# Exploring a minibinder against the PNPLA5 patatin domain

The target is the PNPLA domain of mouse patatin-like phospholipase domain-containing protein 5.

Target sequence: LSFSGSGYMGLYHVGVTQCLRQRAPRLIQGARRFYGSSSGALNAMAIVFGKSADFACSNLLDLVKLVERLSLGIFHPAYGPAEHIRKKLYENLPDNCHILASQRLGISMTRWPDGKNFIVTDFATRDEFIQALICTLYLPLYCGVIPPAFRGQRFIDGALSNNLPFSDCP

Starting minibinder: SRIRELISRILEVIREIVPDLTDEDLEELYEILERMFETGFDSNPEAYAALRRISRRILNRRIRQERQ

Computed backbone of the complex, before any changes:
């Protein structure tokens, strides 16, 4: 299953996910891997972790509220949305999130500066997993000037290169 | 050309989030992105200064519109 990124469309995806869990639980249980770009990665993560849609919805609503509170200073380098998102992820993700996600969640991201798409499915540490989520959510200028680093390379929002990622694993 | 396509996609998303950007604002943001792609990823005082100018212009326009 694959989830695209969209700020306010993320709430639609949360509602669809809850409906699928209630009405078609075997479809969800049958899917072995989940993929997402941008806010779609948060939705895919909620499915993989077995958390209610409230977790995904809460994180998305906090992101929207953060963007709204920063709307008049959105390009200010001292108050980047990425650091607020990082704080929320650290507060809400379990200590073993990287283990829960590895080989089950694919996170799409766009390599900077060449725009090549990468999908990451293994996460060595909690910090690394959270960094991958930051990478897929990072819109240049809006979230900051310096793209986040992941494994020695710079990445930006995955929707810019692959908004609806699919499995490439054999 | 692929970098220009990527810059255009970034600005399309930004315009959806900040719909009151003018053509002048978008031209300046485009130039900032071009320099970032050409000169690298490190913190750039010139880029931060330009972003502050654009942010102030947007804020001033919004304040004026609310007063009228």
């Amino acid at each position: 299953l694959s989830f695209s990124g969209s700020g306010y469309m993320g709430l639609y995806h949360v509602g669809v996910t809850q409906c699928l869990r209630q009405r078609a639980p075997r479809l969800i249980q049958g899917a072995r891997r989940f993929y997402g770009s941008s806010s779609g990665a948060l939705n895919a993560m909620a499915i993989v972790f077995g958390k209610s849609a409230d977790f995904a919805c809460s994180n998305l609503l906090d992101l929207v509220k953060l963007v709204e509170r920063l709307s008049l200073g959105i390009f200010h380098p001292a108050y980047g949305p990425a650091e607020h998102i990082r704080k929320k992820l650290y507060e809400n993700l379990p200590d073993n999130c990287h283990i829960l996600a590895s080989q089950r969640l694919g996170i799409s991201m766009t390599r900077w500066p060449d725009g090549k798409n990468f999908i990451v499915t293994d996460f060595a540490t909690r910090d690394e997993f959270i960094q991958a989520l930051i990478c897929t959510l990072y819109l240049p200028l809006y979230c900051g000037v310096i793209p986040p680093a992941f494994r020695g390379q710079r990445f930006i929002d995955g929707a810019l290169s692959n908004n609806l990622p699919f499995s490439d694993c054999p | 050309s692929r970098i220009r396509e990527l810059i255009s996609r970034i600005l399309e998303v930004i315009r959806e989030i900040v719909p009151d950007l003018t053509d002048e604002d978008l031209e300046e943001l485009y130039e900032i992105l071009e320099r970032m792609f050409e000169t690298g990823f490190d913190s750039n005082p010139e880029a931060y200064a330009a972003l502050r100018r654009i942010s102030r212009r947007i804020l001033n326009r919004r304040i004026r519109q609310e007063r009228q």

All structures and binding outcomes here are computed predictions, with no laboratory measurements behind them.

## Round 1

Q: What do the binder changes Leu6→Phe in helix 1 and Leu29→Met in helix 2 do?

A: The predicted effect is neutral, so the starting design remains the reference, the best design so far and the base for each new round. Phe6 leaves target Leu160 for Thr110, Pro113, Gly115 and Ile156, while Met29 keeps target Leu141 but loses Phe75. Binder Arg9 also loses its hydrogen bond to the target backbone, so gains and losses may cancel.

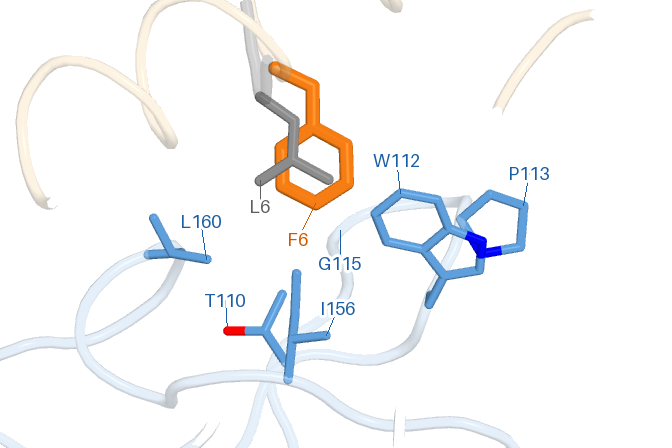
Leu6→Phe, with the old side chain gray, the new one orange and target residues, including Thr110, Pro113, Ile156 and Leu160, blue. Dashes in these pictures mark polar contacts in a single prediction; the text goes by what most predictions agree on, which may be fewer bonds.

## Round 2

Q: How does Ile17→Tyr in binder helix 1 fare?

A: It roughly ties with the reference and is not kept. The larger ring retains target Tyr142 and adds Leu139, but binder Arg9 again loses its hydrogen bond, possibly offsetting that gain.

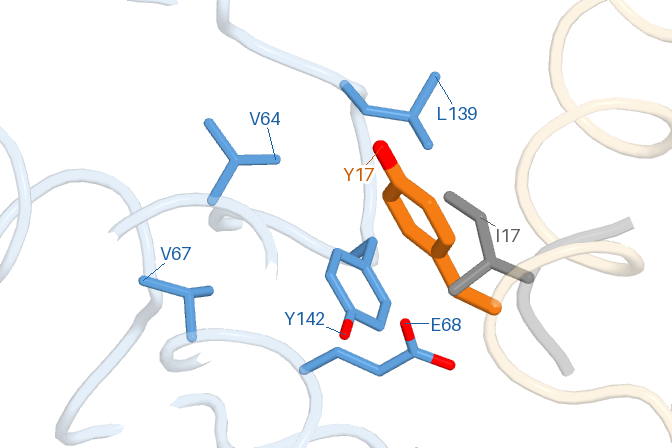
Ile17→Tyr near target Val64, Val67, Glu68, Leu139 and Tyr142.

## Round 3

Q: What follows from Gly40→Phe, in the loop after binder helix 2?

A: The design underperforms in silico and is dropped. Glycine has no lasting target contact, whereas phenylalanine rests against target Pro113. Neighbouring binder Phe41 loses target Arg154, hinting that the loop accommodates a bulky ring less easily than flexible glycine.

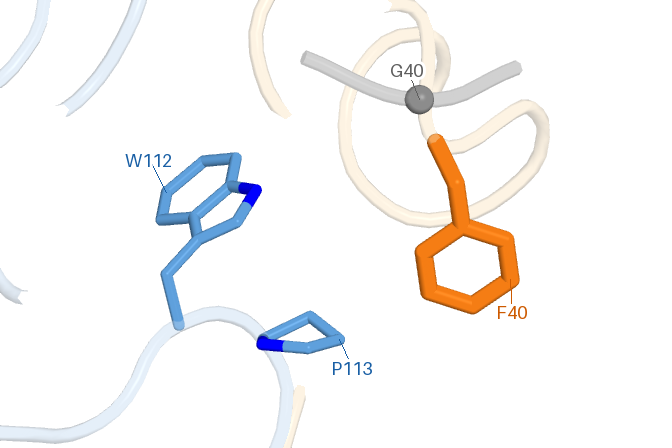
Gly40→Phe beside target Trp112 and Pro113.

## Round 4

Q: What if the binder takes Val13→Ala in helix 1, with Tyr48→Glu and Ser55→Lys in helix 3?

A: The predicted effect is positive, and this becomes the reference. Lys55 lies against target Phe75, which serine only grazes, and Ala13 still meets target Leu139. Glu48 keeps target Val145 but gives up Pro77. Lysine's long hydrocarbon stem may suit the aromatic ring, although no change can be credited alone.

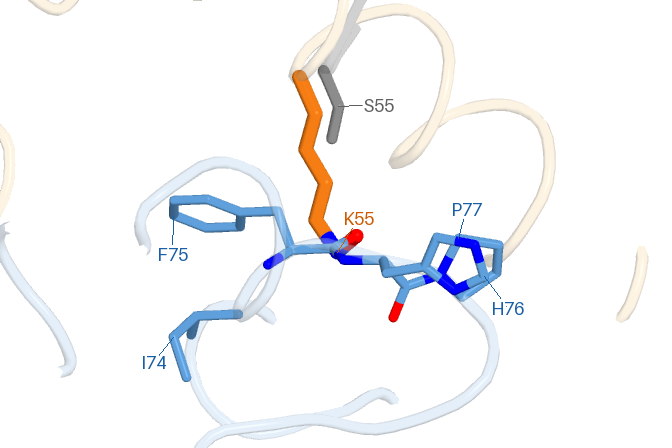
Ser55→Lys with target Ile74, Phe75, His76 and Pro77.

## Round 5

Q: How do Val18→Tyr and Asn44→Ile in the binder's loops combine with Lys55→Trp in helix 3?

A: Together they underperform in silico, and the reference stands. Tyr18 keeps target Tyr142 and adds Phe75 and hydrogen bonding to Ser71. Previously unengaged position 44 reaches target Val145 and Ile146. Trp55 keeps target Phe75 and adds Ile74 and a hydrogen bond to the Leu141 backbone. Although binder Met36 loses target Leu141, these mostly added contacts do not explain the decline.

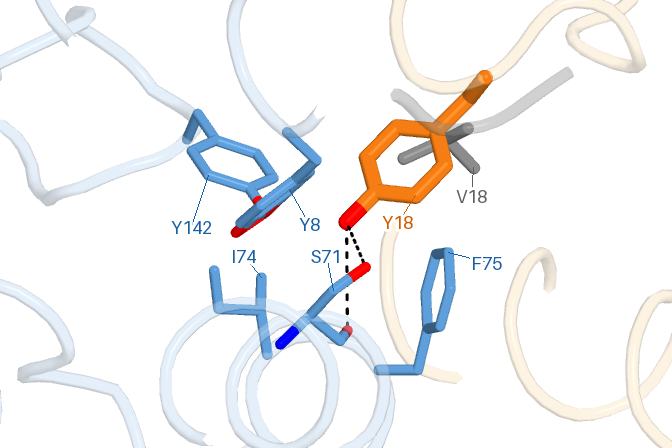
Val18→Tyr among target Tyr8, Ser71, Ile74, Phe75 and Tyr142.

## Round 6

Q: What comes of Ile3→Met in binder helix 1 with Phe37→Met in helix 2?

A: The predicted effect is strongly negative, and the pair is discarded. In the reference, Ile3 only brushes target Pro113, while Phe37 sits against target Trp112 and Pro113. The altered binder cannot be placed reliably on the target, so contacts cannot show which change is responsible.

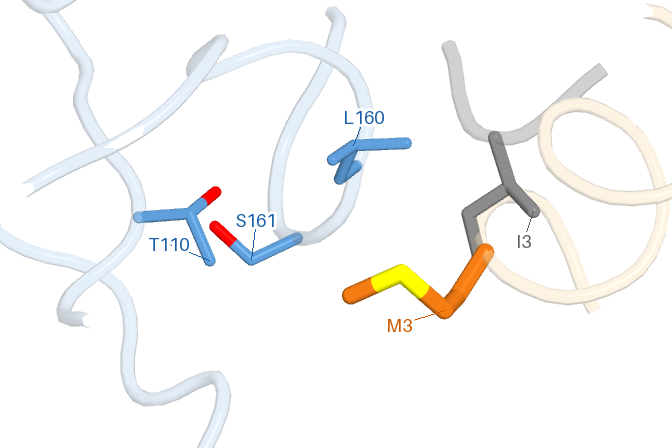
Ile3→Met, with the old binder laid onto the new pose, near target Thr110, Leu160 and Ser161.

## Round 7

Q: How does the binder respond to Leu33→Met in helix 2, Phe41→Ile in the following loop and Lys55→Met in helix 3?

A: It underperforms by a wide margin in silico, so none is kept. Met33 adds target Trp112 to Leu141, Ile41 adds target Ile146 and Pro147 to Trp112, and Met55 adds target Leu72 and His76 to Phe75. Elsewhere, binder Arg9, Ile17 and Ile32 lose target Leu160, Tyr8 and Leu141, respectively. The new hydrophobic contacts may come at the expense of the overall fit.

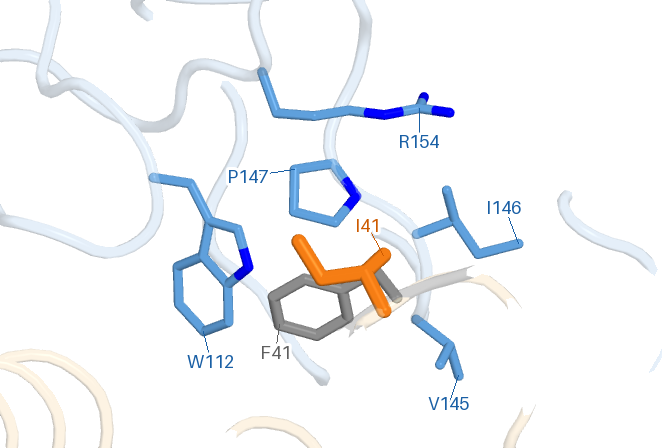
Phe41→Ile with target Trp112, Val145, Ile146, Pro147 and Arg154.

## Round 8

Q: What about Phe41→Trp in that binder loop and Leu59→Ser in helix 3?

A: The prediction is essentially unchanged, and the reference stays. Trp41 loses phenylalanine's contact with target Trp112. Ser59, where leucine has no stable partner, meets target Leu72 and hydrogen-bonds to its backbone, perhaps balancing the loss.

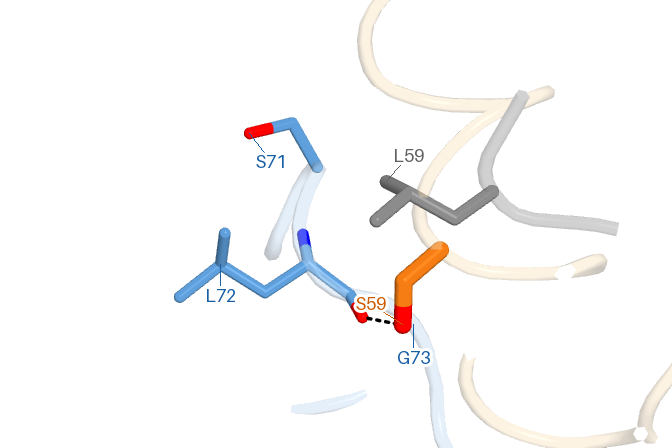
Leu59→Ser beside target Ser71, Leu72 and Gly73.

## Round 9

Q: What happens when Leu6→Phe in binder helix 1 accompanies Leu51→Asn and Ile54→Val in helix 3?

A: This design outperforms the reference in silico and replaces it. Phe6 trades target Leu160 for Thr110, Trp112, Gly115 and Ile156. Asn51 keeps target Leu141, adds Val145 and hydrogen-bonds to the Leu141 backbone, as binder Lys55 now does too. Position 54 remains without a stable contact.

Asparagine's amide can satisfy a backbone polar group, which leucine's side chain cannot. That may contribute, especially as Phe6 belongs to a neutral pair in round 1, but the changes are not isolated.

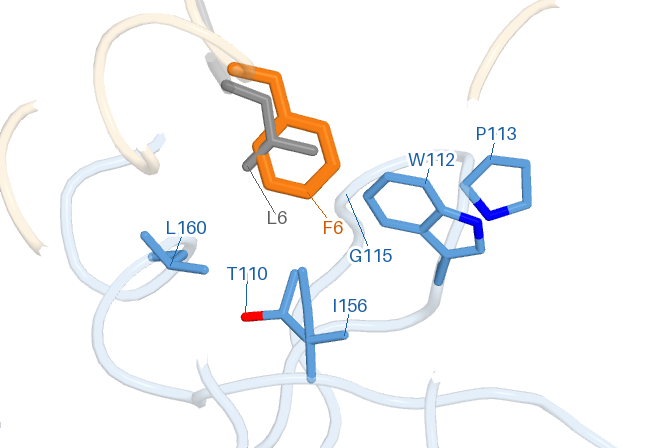
Leu6→Phe with target Thr110, Trp112, Gly115, Ile156 and Leu160.

## Round 10

Q: Where do Arg9→Val, Met36→Trp and Leu59→Ile, in binder helices 1, 2 and 3 respectively, lead?

A: Their predicted effect is sharply negative, and they are set aside. Position 9 moves from target Asn163 to Leu160. Trp36 adds target Pro140 and Pro147 to Trp112 and Val145, while Ile59 swaps target His76 for Phe75 and keeps Pro77. The salt bridge from binder Asp42 to target Arg154 disappears. That loss, arginine's removal or tryptophan's bulk could each contribute.

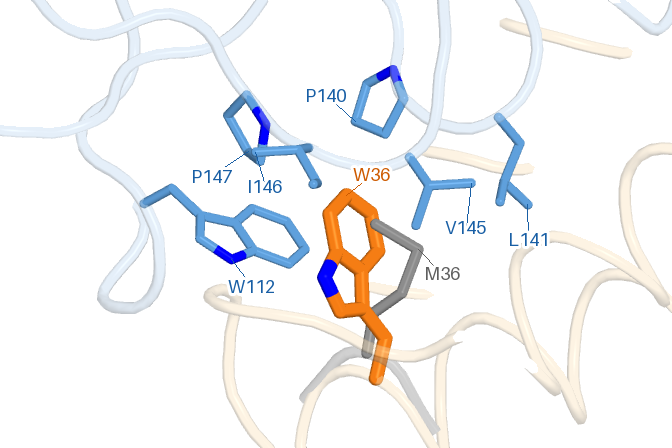
Met36→Trp among target Trp112, Pro140, Val145 and Pro147.

## Round 11

Q: What does Phe37→Ser in binder helix 2 do on its own?

A: It underperforms heavily in silico and is rejected. Phenylalanine covers target Trp112 and Pro113, whereas the serine variant has no dependable modelled placement. A small polar side chain probably cannot supply the nonpolar surface those rings favor.

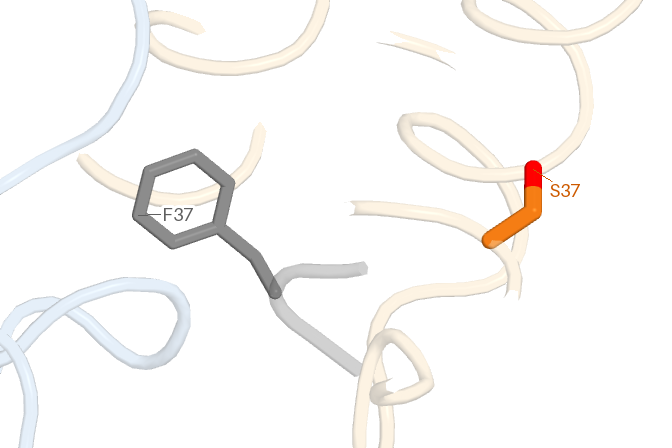
Phe37→Ser, with the old binder laid onto the new pose and no target residue close enough to draw.

## Round 12

Q: How does Phe37→Met in binder helix 2 fare alongside Arg67→Gln in helix 3?

A: A positive predicted effect makes this the new reference. Met37 meets target Trp112 and Pro113 just as phenylalanine does, and position 67 has no lasting contact before or after, so the contacts leave the gain unexplained. Flexible, nonpolar methionine is evidently tolerated here, suggesting that round 6 suffers from Ile3→Met or from that particular combination and background.

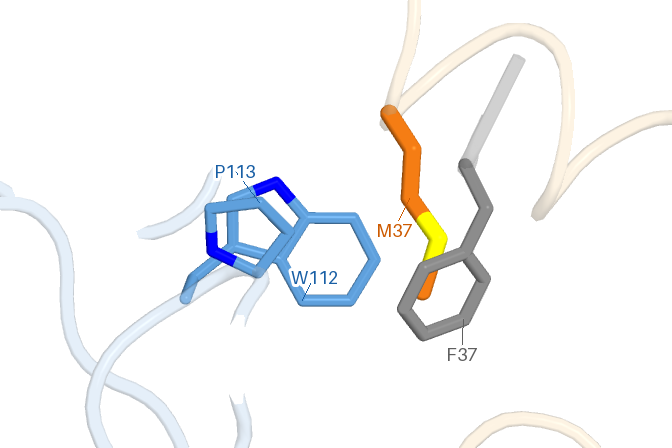
Phe37→Met beside target Trp112 and Pro113.

## Round 13

Q: What results from Arg9→Ile in binder helix 1 and Asn51→Tyr in helix 3?

A: In silico, the pair greatly underperforms the reference and is dropped. Ile9 touches target Leu160 and Leu164 but cannot make arginine's hydrogen bond to the Leu160 backbone. Tyr51 preserves asparagine's contacts, yet binder Ala47 loses target Val145, and binder Lys55 loses target Pro77 and its bond to the Leu141 backbone. Lost hydrogen bonding or displacement by the larger ring may be responsible.

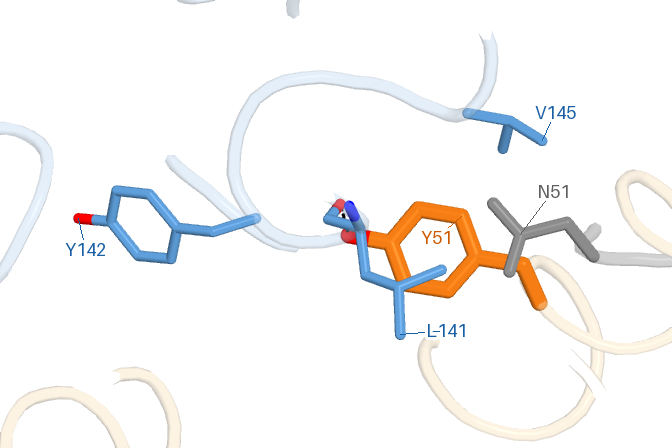
Asn51→Tyr with target Leu141, Tyr142 and Val145.

## Round 14

Q: What is the effect of Ile14→Leu in binder helix 1 with Ser43→Asp in the loop before helix 3?

A: The design comes out about level in silico, leaving the reference in place. Leu14 keeps target Leu139 and Leu141 and adds Tyr142, while Asp43, like serine, only skims target Ile146. Binder Arg9 loses its hydrogen bond, which may cancel the extra packing.

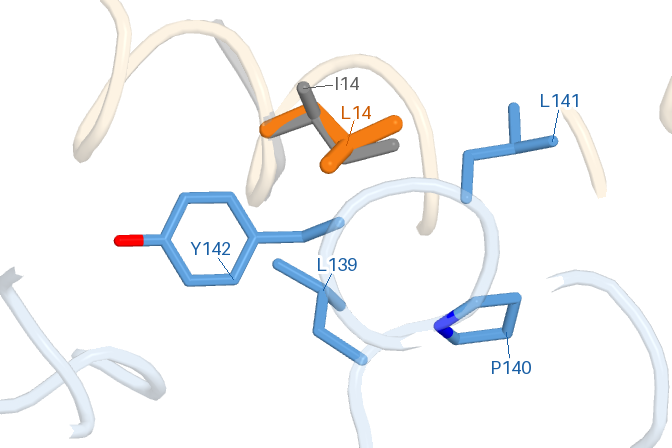
Ile14→Leu near target Leu139, Pro140, Leu141 and Tyr142.

## Round 15

Q: What does Leu29→Met in binder helix 2 do alone?

A: It slightly outperforms the reference in silico and is kept. Both side chains rest on target Leu141, so the contacts offer no explanation, though unbranched methionine may settle a little more easily.

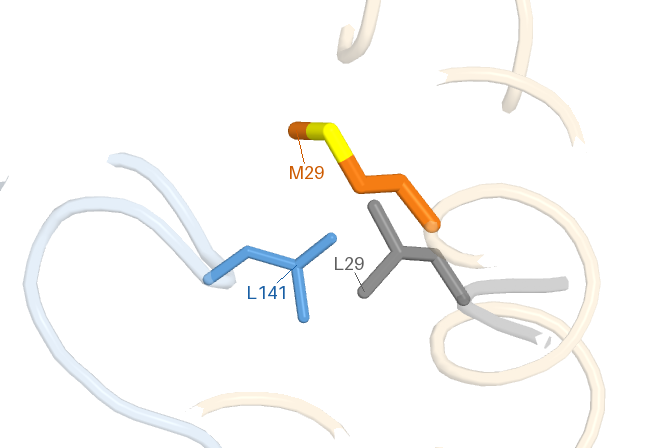
Leu29→Met beside target Leu141.

## What the predictions favor

The best design, from round 15, far outperforms the start in silico. It carries Leu6→Phe, Val13→Ala, Leu29→Met, Phe37→Met, Tyr48→Glu, Leu51→Asn, Ile54→Val, Ser55→Lys and Arg67→Gln, and its interface is modelled with confidence.

Final sequence: SRIREFISRILEAIREIVPDLTDEDLEEMYEILERMMETGFDSNPEAEAANRRVKRRILNRRIRQEQQ

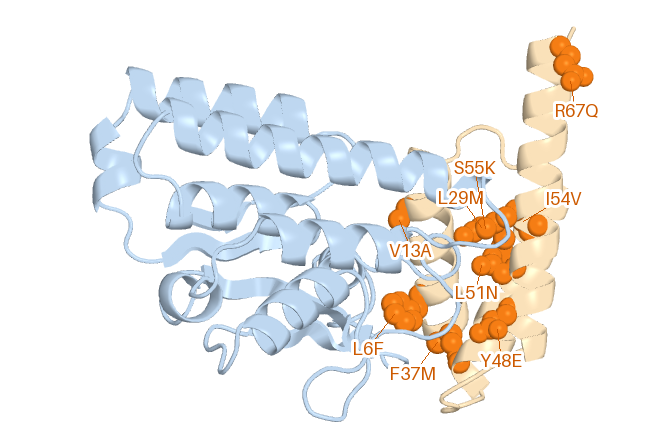
The final complex, with the target pale blue, the binder pale orange and side chains that differ from the start as orange spheres.

The predictions favor a nonpolar binder face over target Leu139 to Tyr142, supplied by Ile10, Ala13, Ile14, Ile17, Val18, Met29, Ile32 and Leu33. Binder Phe6, Met36 and Met37 cover the patch around target Trp112 and Pro113, where position 37 appears to need a sizeable hydrophobic side chain. Binder Ile58 and Leu59 meet target Phe75 and Pro77.

Polar groups are favored around this core. Binder Arg9, Asn51 and Lys55 hydrogen-bond to the target backbone at Leu160, Leu141 and Tyr142, respectively, and binder Asp42 forms a salt bridge with target Arg154.

The predictions argue against serine at binder position 37 and phenylalanine at 40. They also disfavor every tested combination that replaces Arg9, Asn51 or Lys55 with a more hydrophobic residue, although none of those changes is tested alone. Overall, they favor a well-fitted hydrophobic face with its polar contacts intact over simply adding bulk or contacts.